Client: The target is a bacterial uracil-DNA glycosylase-like domain-containing protein.

Target sequence: MTEEQLQALRAAISVCRRCRDEPARGEGHRLPHEPRPVAVLSASARILIAGQAPGLRVHESGLPFNDASGDRLRQWLSVDRAAFYDQRNFAIVPMGFCFPGYDRHGSDLPPRSECAPLWRQRAMDAMPQIELVLAVGHYAQRWHLGTDCPKSMTETVRNWQRYAKRNSGISVLPLPHPSWRNTGWLRRHPWFEAELLPFLRERVQALTI

Starting minibinder: MTRRELMIAFAREYMFGVEYDDEADEEFPSSPEERAAFAAFLEKYGLTEEEGEDLVEIFHRFKADDPDEFVRRFDASQ

Here is the predicted structure of the unmutated complex.
């Protein structure tokens, strides 16, 4: 993939209106606001952060993980904002590029189902230099692990060594979503901080500048 | 109970206060635990489902990441 082809893909993603103009589930399920795709494709990053979808603060700023979840993720990675937003260190490509809205109970809606089939394989093919995918949350884990992905996010993350220590191809490290809503999960699963985070930090140090 | 007291309670007790098992393995926007917490808040404060949904909408206008930020922004808007 050439730099020109990567830049053409960035441009195509940036103007995508599929979920507003041609929603897969029909007119009643259109994106309720103007699309604002948020993704960072990189010609050189060795790590891809596979998020779920932008939240409202990310939608408004255009800057991925510019919210409390991002603060927690950067703490897990042990990087500051400058290192995190350096495209030589991280590509950031969520499963859905646009904020999907909220449900009536205040939770983010899932990533739009139109987005990954349209864009994700093309994005992965454009970044053949990626060595490690951080699959943040269930939707990214399902896509990147495929038939190997357990039903439960907890089981997927608990089995992280099976995916992260592959001998060939791209390694996939499953992570829980860094949302404050998962604080209880983190407390119930102390092996995450004790075992997974040290491995993650070592890989981040080895693969970033 | 004042409107302010209700909004602060909603923020502290429901939006930021209830621990959810927020696993994404079901592809649902809200888990059964989230739905149960919402219903419990409504019952505690004598609210209809529509009134609770209005609180959700109002809460999101303030774009707060923690309960103290919510209180500050809500008070500044009054």
């Amino acid at each position: 993939m050439t730099e020109e082809q990567l830049q053409a893909l960035r441009a195509a993603i940036s103007v995508c209106r599929r979920c507003r103009d041609e929603p897969a589930r029909g007119e009643g399920h259109r994106l309720p606001h103007e699309p604002r795709p948020v993704a960072v494709l990189s010609a050189s990053a060795r790590i891809l952060i596979a998020g779920q979808a932008p939240g409202l603060r990310v939608h408004e700023s255009g800057l991925p993980f510019n919210d409390a979840s991002g603060d927690r993720l950067r703490q897990w990675l042990s990087v500051d904002r400058a290192a995190f937003y350096d495209q030589r260190n991280f590509a950031i490509v969520p499963m859905g590029f646009c904020f999907p809205g909220y449900d009536r109970h205040g939770s983010d809606l899932p990533p739009r189902s139109e987005c990954a089939p349209l864009w994700r394989q093309r994005a992965m093919d454009a970044m053949p230099q990626i060595e490690l995918v951080l699959a943040v949350g269930h939707y990214a884990q399902r896509w990147h692990l495929g038939t190997d992905c357990p039903k439960s996010m907890t089981e997927t993350v608990r089995n992280w060594q099976r995916y992260a220590k592959r001998n060939s191809g791209i390694s996939v490290l499953p992570l829980p979503h860094p949302s404050w809503r998962n604080t209880g999960w983190l407390r119930r699963h102390p092996w995450f901080e004790a075992e997974l985070l040290p491995f993650l930090r070592e890989r981040v140090q080895a693969l970033t500048i | 109970m004042t409107r302010r007291e209700l909004m602060i309670a909603f923020a502290r007790e429901y939006m930021f206060g209830v621990e959810y098992d927020d696993e994404a393995d079901e592809e649902f926007p809200s888990s059964p635990e989230e739905r149960a917490a919402f219903a419990a808040f409504l019952e505690k404060y004598g609210l209809t489902e529509e009134e609770g949904e209005d609180l959700v909408e109002i809460f999101h206008r303030f774009k707060a990441d923690d309960p103290d930020e919510f209180v500050r922004r809500f008070d500044a808007s009054q």

All structures and binding effects here are computed predictions, untested by experiment.

What happens when the binder takes F16M and F38S?

Consultant: Predicted affinity decreases. Binder Phe16 originally rests on target Trp180, and Phe38 on target His105. Losing those rings may remove support, but the variant has no reliable pose, and neither mutation can be blamed alone.

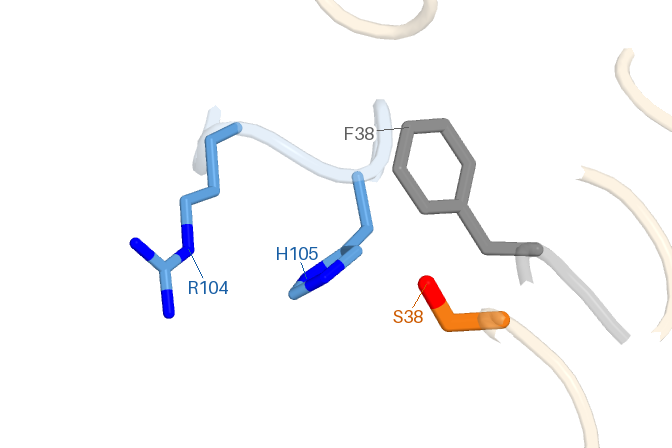
F38S overlaid on the earlier pose near target Arg104 and His105, with the old side chain gray, the new orange and target residues blue. Each close-up shows one of several predicted models, with close polar atoms joined by dashes; some don't hold up in repeat predictions, and the text doesn't count them.

Client: What about E23D with D25Y?

Consultant: Predicted affinity is essentially unchanged, so the starting design stays. Binder Glu23 hydrogen-bonds to target Ser152, Met153 and Thr154, whereas the shorter Asp23 keeps only the Met153 backbone bond. Binder Asp25 merely grazes target His138, while Tyr25 bonds through its backbone to target Tyr139.

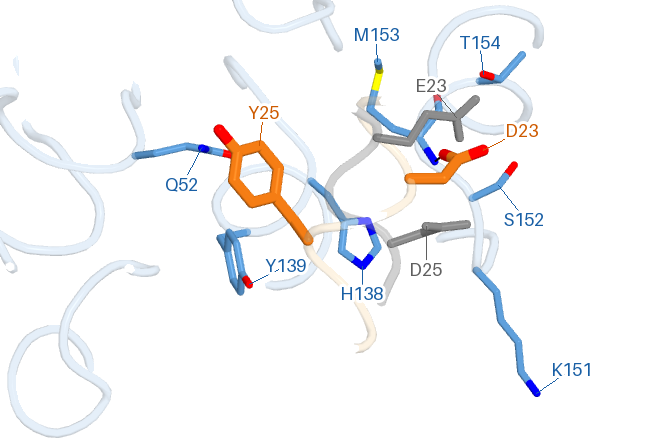
E23D and D25Y near target His138, Tyr139 and Ser152 to Thr154.

Client: And F38E with E49V?

Consultant: This pair decreases predicted affinity. Binder Phe38 lies against target His105, which binder Glu49 only brushes. Trading the ring for a charge is the likelier cause, though the variant cannot be placed with confidence.

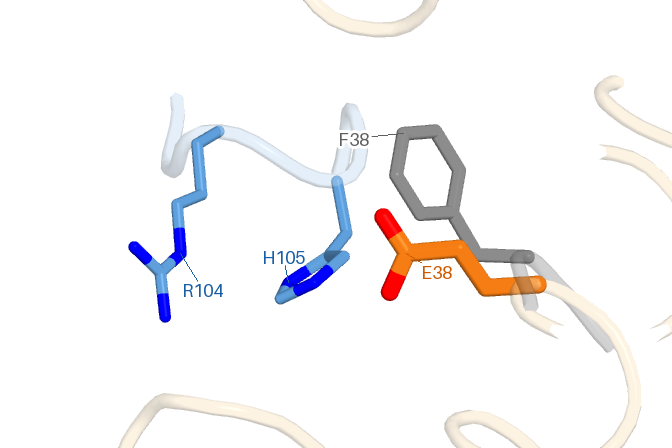
F38E overlaid on the earlier pose beside target Arg104 and His105.

Client: What does E23D do alone?

Consultant: Predicted affinity holds steady, and the mutation is not kept. Like the glutamate, binder Asp23 hydrogen-bonds to target Ser152 and Thr154 and touches Met153, so either acid seems to fit this pose.

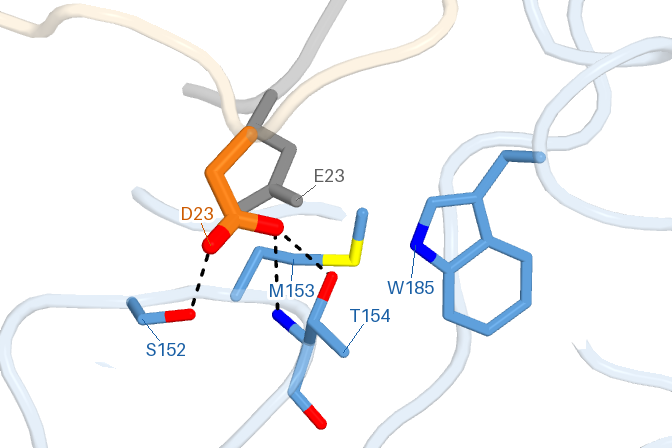
E23D beside target Ser152, Met153 and Thr154.

Client: How do E27F and V56K fare?

Consultant: They decrease predicted affinity, leaving no dependable pose. Binder Glu27 has no stable partner, but Val56, in the third helix, sits against target His105 and Gly106. A long, positive lysine may fit poorly there, close to target Arg104.

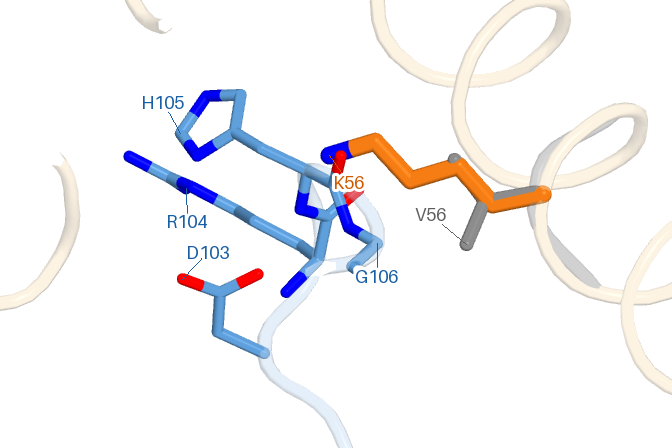
V56K overlaid on the earlier pose near target Asp103 to Gly106.

Client: And E27W with S30L?

Consultant: Predicted affinity decreases here too. Binder Ser30 hydrogen-bonds to target Asp103 through both backbone and hydroxyl, and leucine lacks that hydroxyl. Tryptophan also adds bulk at the previously unengaged binder position 27. Without a trustworthy pose, the cause remains open.

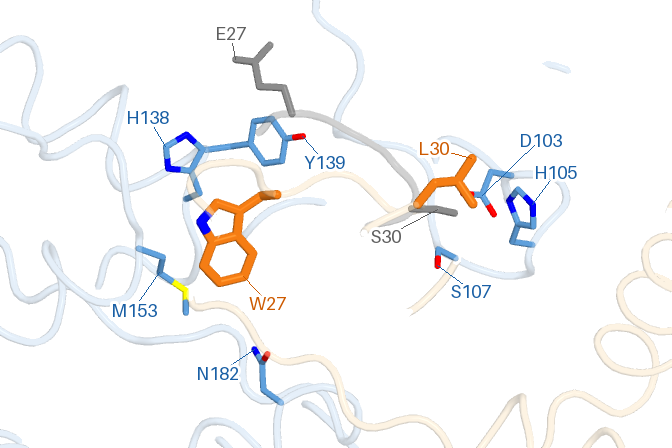
E27W and S30L overlaid on the earlier pose, with target Asp103, Ser107 and Tyr139.

Client: What comes of D25Y with K63D?

Consultant: Predicted affinity increases greatly, making this the best design so far. Binder Lys63 pairs with target Glu60; Asp63 instead forms a salt bridge with target Arg57 and bonds to the Ala68 backbone, despite the like charge of target Asp67 nearby. Binder Tyr25 now lies against target Arg181 and hydrogen-bonds with Asp108 and Asn182. The pose shifts, and binder Pro29 loses its packing. Since D25Y brings no gain in the earlier pair, K63D looks more important, but it is never tested alone.

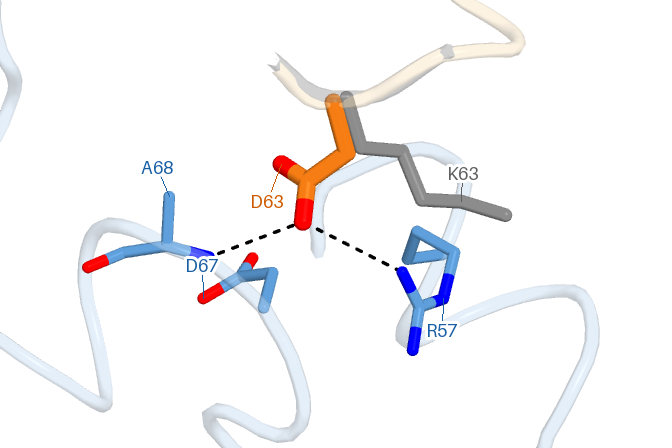
K63D near target Arg57, Asp67 and Ala68, with the old binder overlaid on the new pose.

Client: From there, what about D21E and E23T?

Consultant: Predicted affinity barely moves, and neither is kept. Binder Thr23 gives up the bonds to target Ser152 through Thr154, and Glu21 only skims target Arg188, losing a backbone bond. The contacts do not explain why this costs so little.

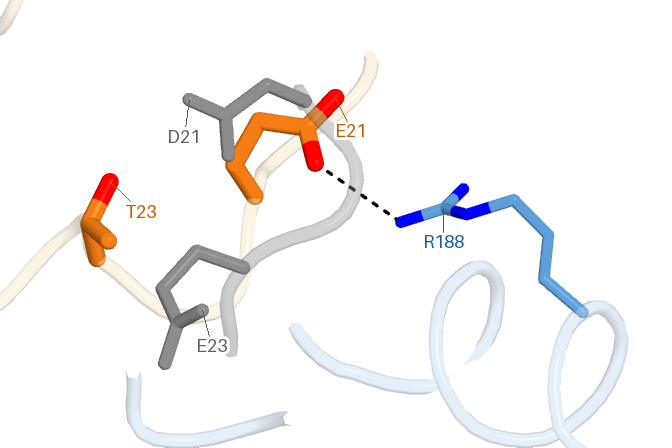
D21E and E23T with target Arg188, the old binder overlaid on the new pose.

Client: And E23D on this background?

Consultant: Now predicted affinity increases, and the mutation is carried forward. Binder Asp23 keeps the bonds to target Met153 and Thr154, though not to Ser152. Elsewhere, binder Met15 reaches target Trp180 and Glu19 pairs with target Arg188, while some loop contacts disappear. The shorter acid may suit the shifted pose better.

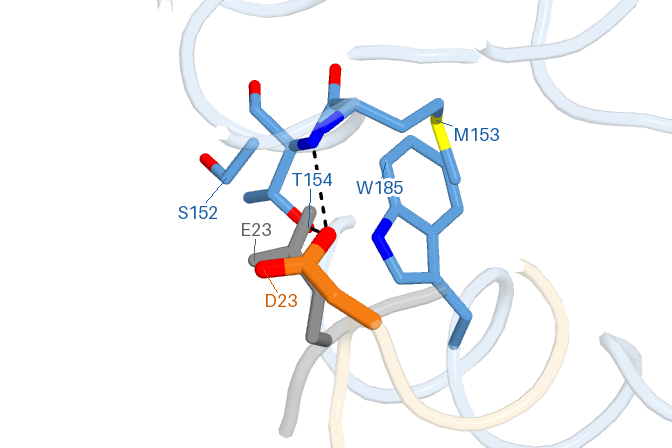
E23D with target Ser152, Met153, Thr154 and Trp185.

Client: What does D63Q do?

Consultant: It sharply decreases predicted affinity. Neutral binder Gln63 touches target Leu56 and bonds through its backbone to Arg57, but loses the salt bridge and the bond to target Ala68. This single mutation suggests that the short acid is an anchor.

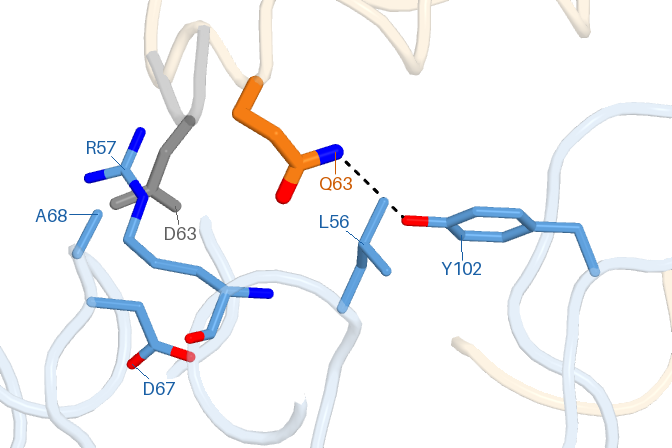
D63Q among target Leu56, Arg57, Asp67 and Ala68.

Client: How about F16D with E26R?

Consultant: A large decrease in predicted affinity follows, with no convincing pose. Binder Phe16 can no longer offer a ring to target Trp180. Binder Glu26, which nestles against target Gly137, His138 and Met153 and bonds to the His138 backbone, becomes larger and oppositely charged. Either change could be responsible.

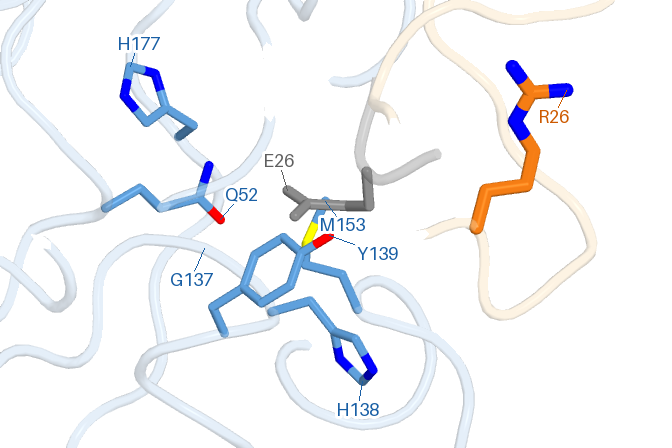
E26R overlaid on the earlier pose near target Gly137, His138 and Met153.

Client: And F59H with D63L?

Consultant: Predicted affinity decreases steeply, and the binder's placement becomes uncertain. Leucine cannot reproduce binder Asp63's salt bridge to target Arg57, and histidine is more polar than the binder Phe59 that meets target Trp180. Given D63Q, losing the acid may be enough.

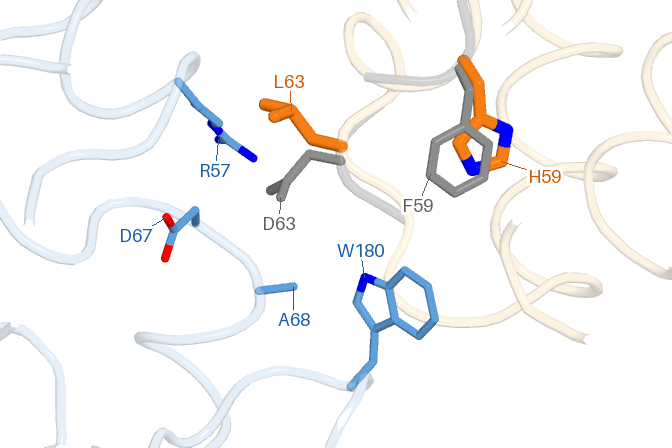
F59H and D63L overlaid on the earlier pose near target Arg57, Asp67 and Trp180.

Client: What about D22W with F59I?

Consultant: The variant shows a large decrease in predicted affinity. Binder Asp22 touches target Trp185, pairs with Arg188 and bonds to His189; Trp22 instead lies against target Met153, His177, Ser179 and Asn182. Binder Ile59 loses hold of target Trp180. The new packing apparently cannot offset these losses.

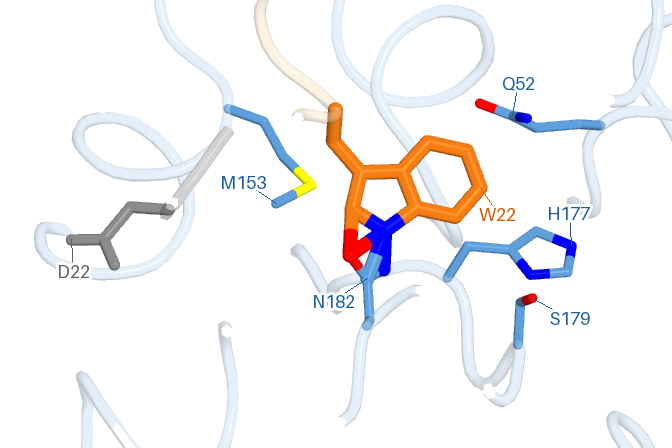
D22W near target Met153, His177 and Asn182, with the old binder overlaid on the new pose.

Client: How do F16H and F28Y fare?

Consultant: Predicted affinity decreases. Binder His16 still meets target Trp180, and Tyr28 gains packing on target Leu109 and Pro110 that Phe28 lacks. However, binder Asp63 loses its links to target Arg57 and Ala68, an indirect cost that may outweigh the gain.

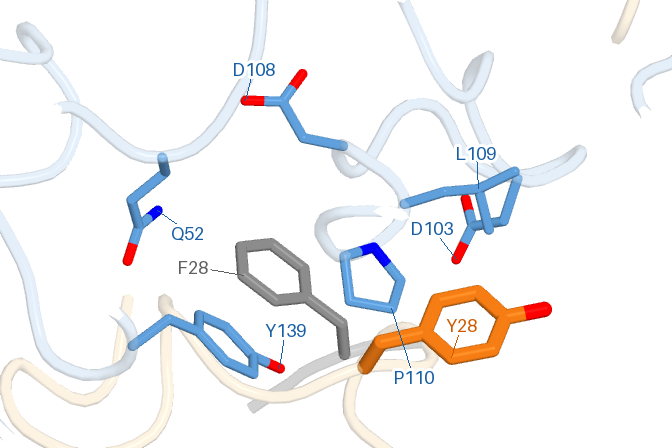
F28Y beside target Leu109 and Pro110.

Client: And D22F with D23T?

Consultant: Together they greatly decrease predicted affinity. Binder Phe22 moves onto target Arg181 and Asn182, abandoning the Arg188 salt bridge, while binder Thr23 loses the bonds to target Met153 and Thr154. Binder Glu19 also parts from target Arg188. Threonine is tolerated in an earlier variant, so position 22, or removing both acids, may be the problem.

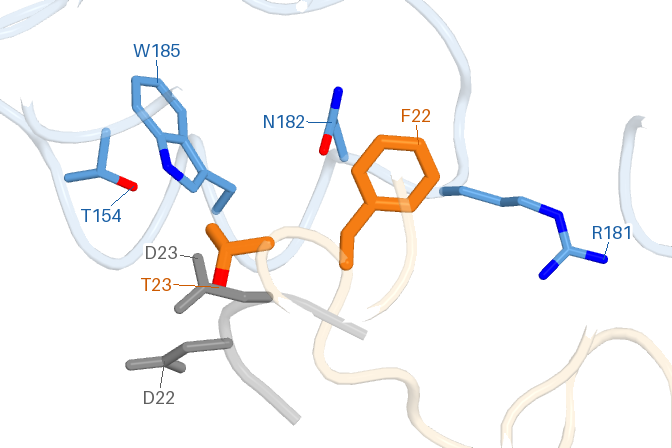
D22F and D23T near target Thr154, Arg181 and Asn182, with the old binder overlaid on the new pose.

Client: What follows from F28Q and E34Q?

Consultant: Predicted affinity increases, and both join the best design so far. In the binder's second helix, Gln34 keeps glutamate's bond to target Ser107 and adds one to the His105 backbone, plausibly because an amide can donate hydrogen bonds. Binder position 28 has no lasting contact before or after, though it could contribute indirectly. Binder Tyr20 also gains target Trp180 while losing hydrogen bonds.

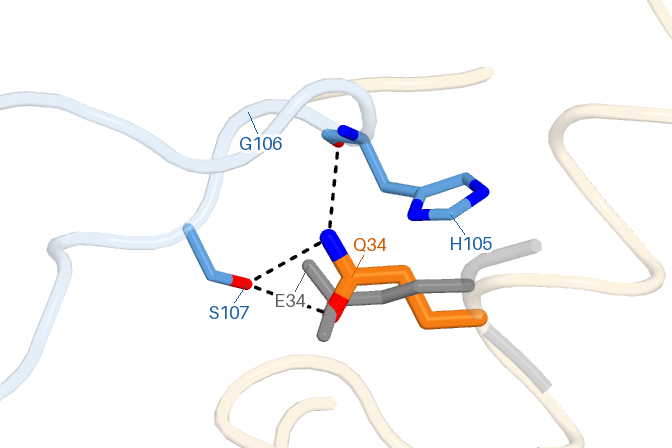
E34Q beside target His105, Gly106 and Ser107.

Client: What about D22E with F38W?

Consultant: These larger side chains decrease predicted affinity. Binder Trp38 still meets target His105, and Glu22 keeps target Trp185 while adding Met153. But binder Met15 and Tyr20 leave target Trp180, and Glu19 loses target Arg188, suggesting that the extra bulk disturbs the fit.

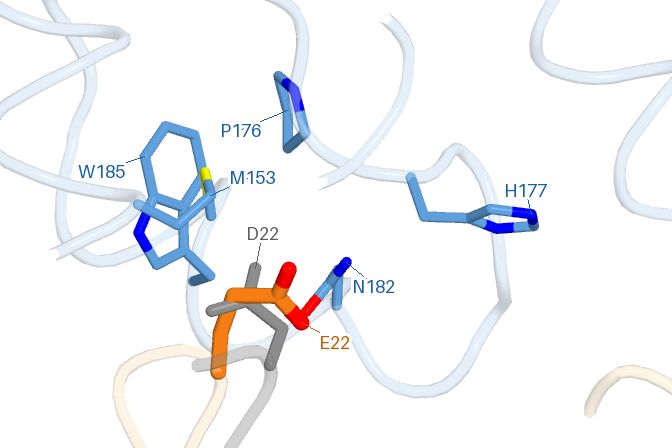
D22E near target Met153 and Trp185.

Client: And F38M alone?

Consultant: Predicted affinity stays about the same, so binder Phe38 remains. Methionine also rests on target His105, suggesting that nonpolar packing there matters more than aromaticity.

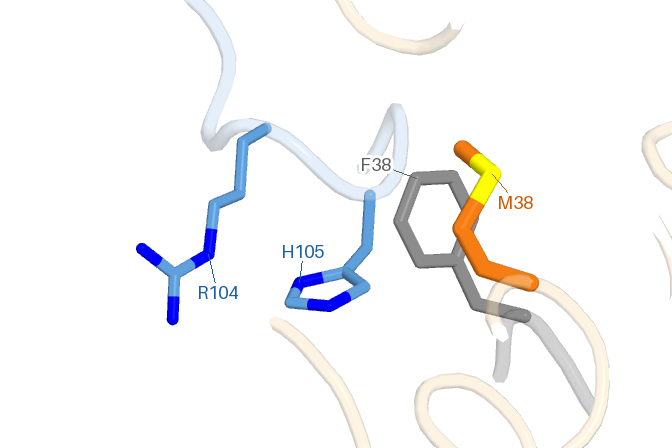
F38M beside target Arg104 and His105.

Client: Which design is best overall?

Consultant: The one carrying E23D, D25Y, F28Q, E34Q and K63D, whose predicted affinity is greatly increased over the start.

Final sequence: MTRRELMIAFAREYMFGVEYDDDAYEEQPSSPEQRAAFAAFLEKYGLTEEEGEDLVEIFHRFDADDPDEFVRRFDASQ

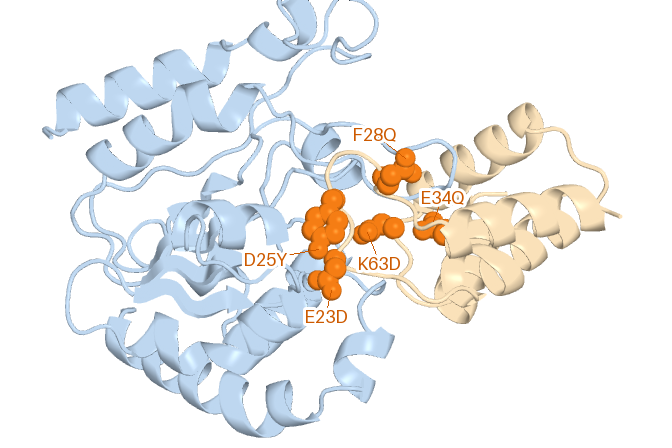
The final complex, with the target pale blue, the binder pale orange and the mutated side chains as orange spheres.

Client: What does this target want from a binder?

Consultant: The predictions most clearly favor aspartate at binder position 63, facing target Arg57. They also favor nonpolar and aromatic packing around target Trp180, supplied by binder Met15, Phe16, Tyr20 and Phe59, although none is tested alone.

Along the target loop from Asp103 to Ser107, they favor hydrogen-bonding groups such as binder Ser30 and Gln34, a compact nonpolar residue at 56, and phenylalanine or methionine at 38. Short acids suit binder positions 22 and 23, near target Trp185 and Ser152, though the advantage at 23 appears only after the pose shifts.

They argue against neutralizing position 63 and, less certainly because the mutations come in pairs, against charges at 16, 38 or 56, larger residues at 22, and replacing Phe59. A new local contact seems worth little if it displaces the interactions with target Arg57 or Trp180.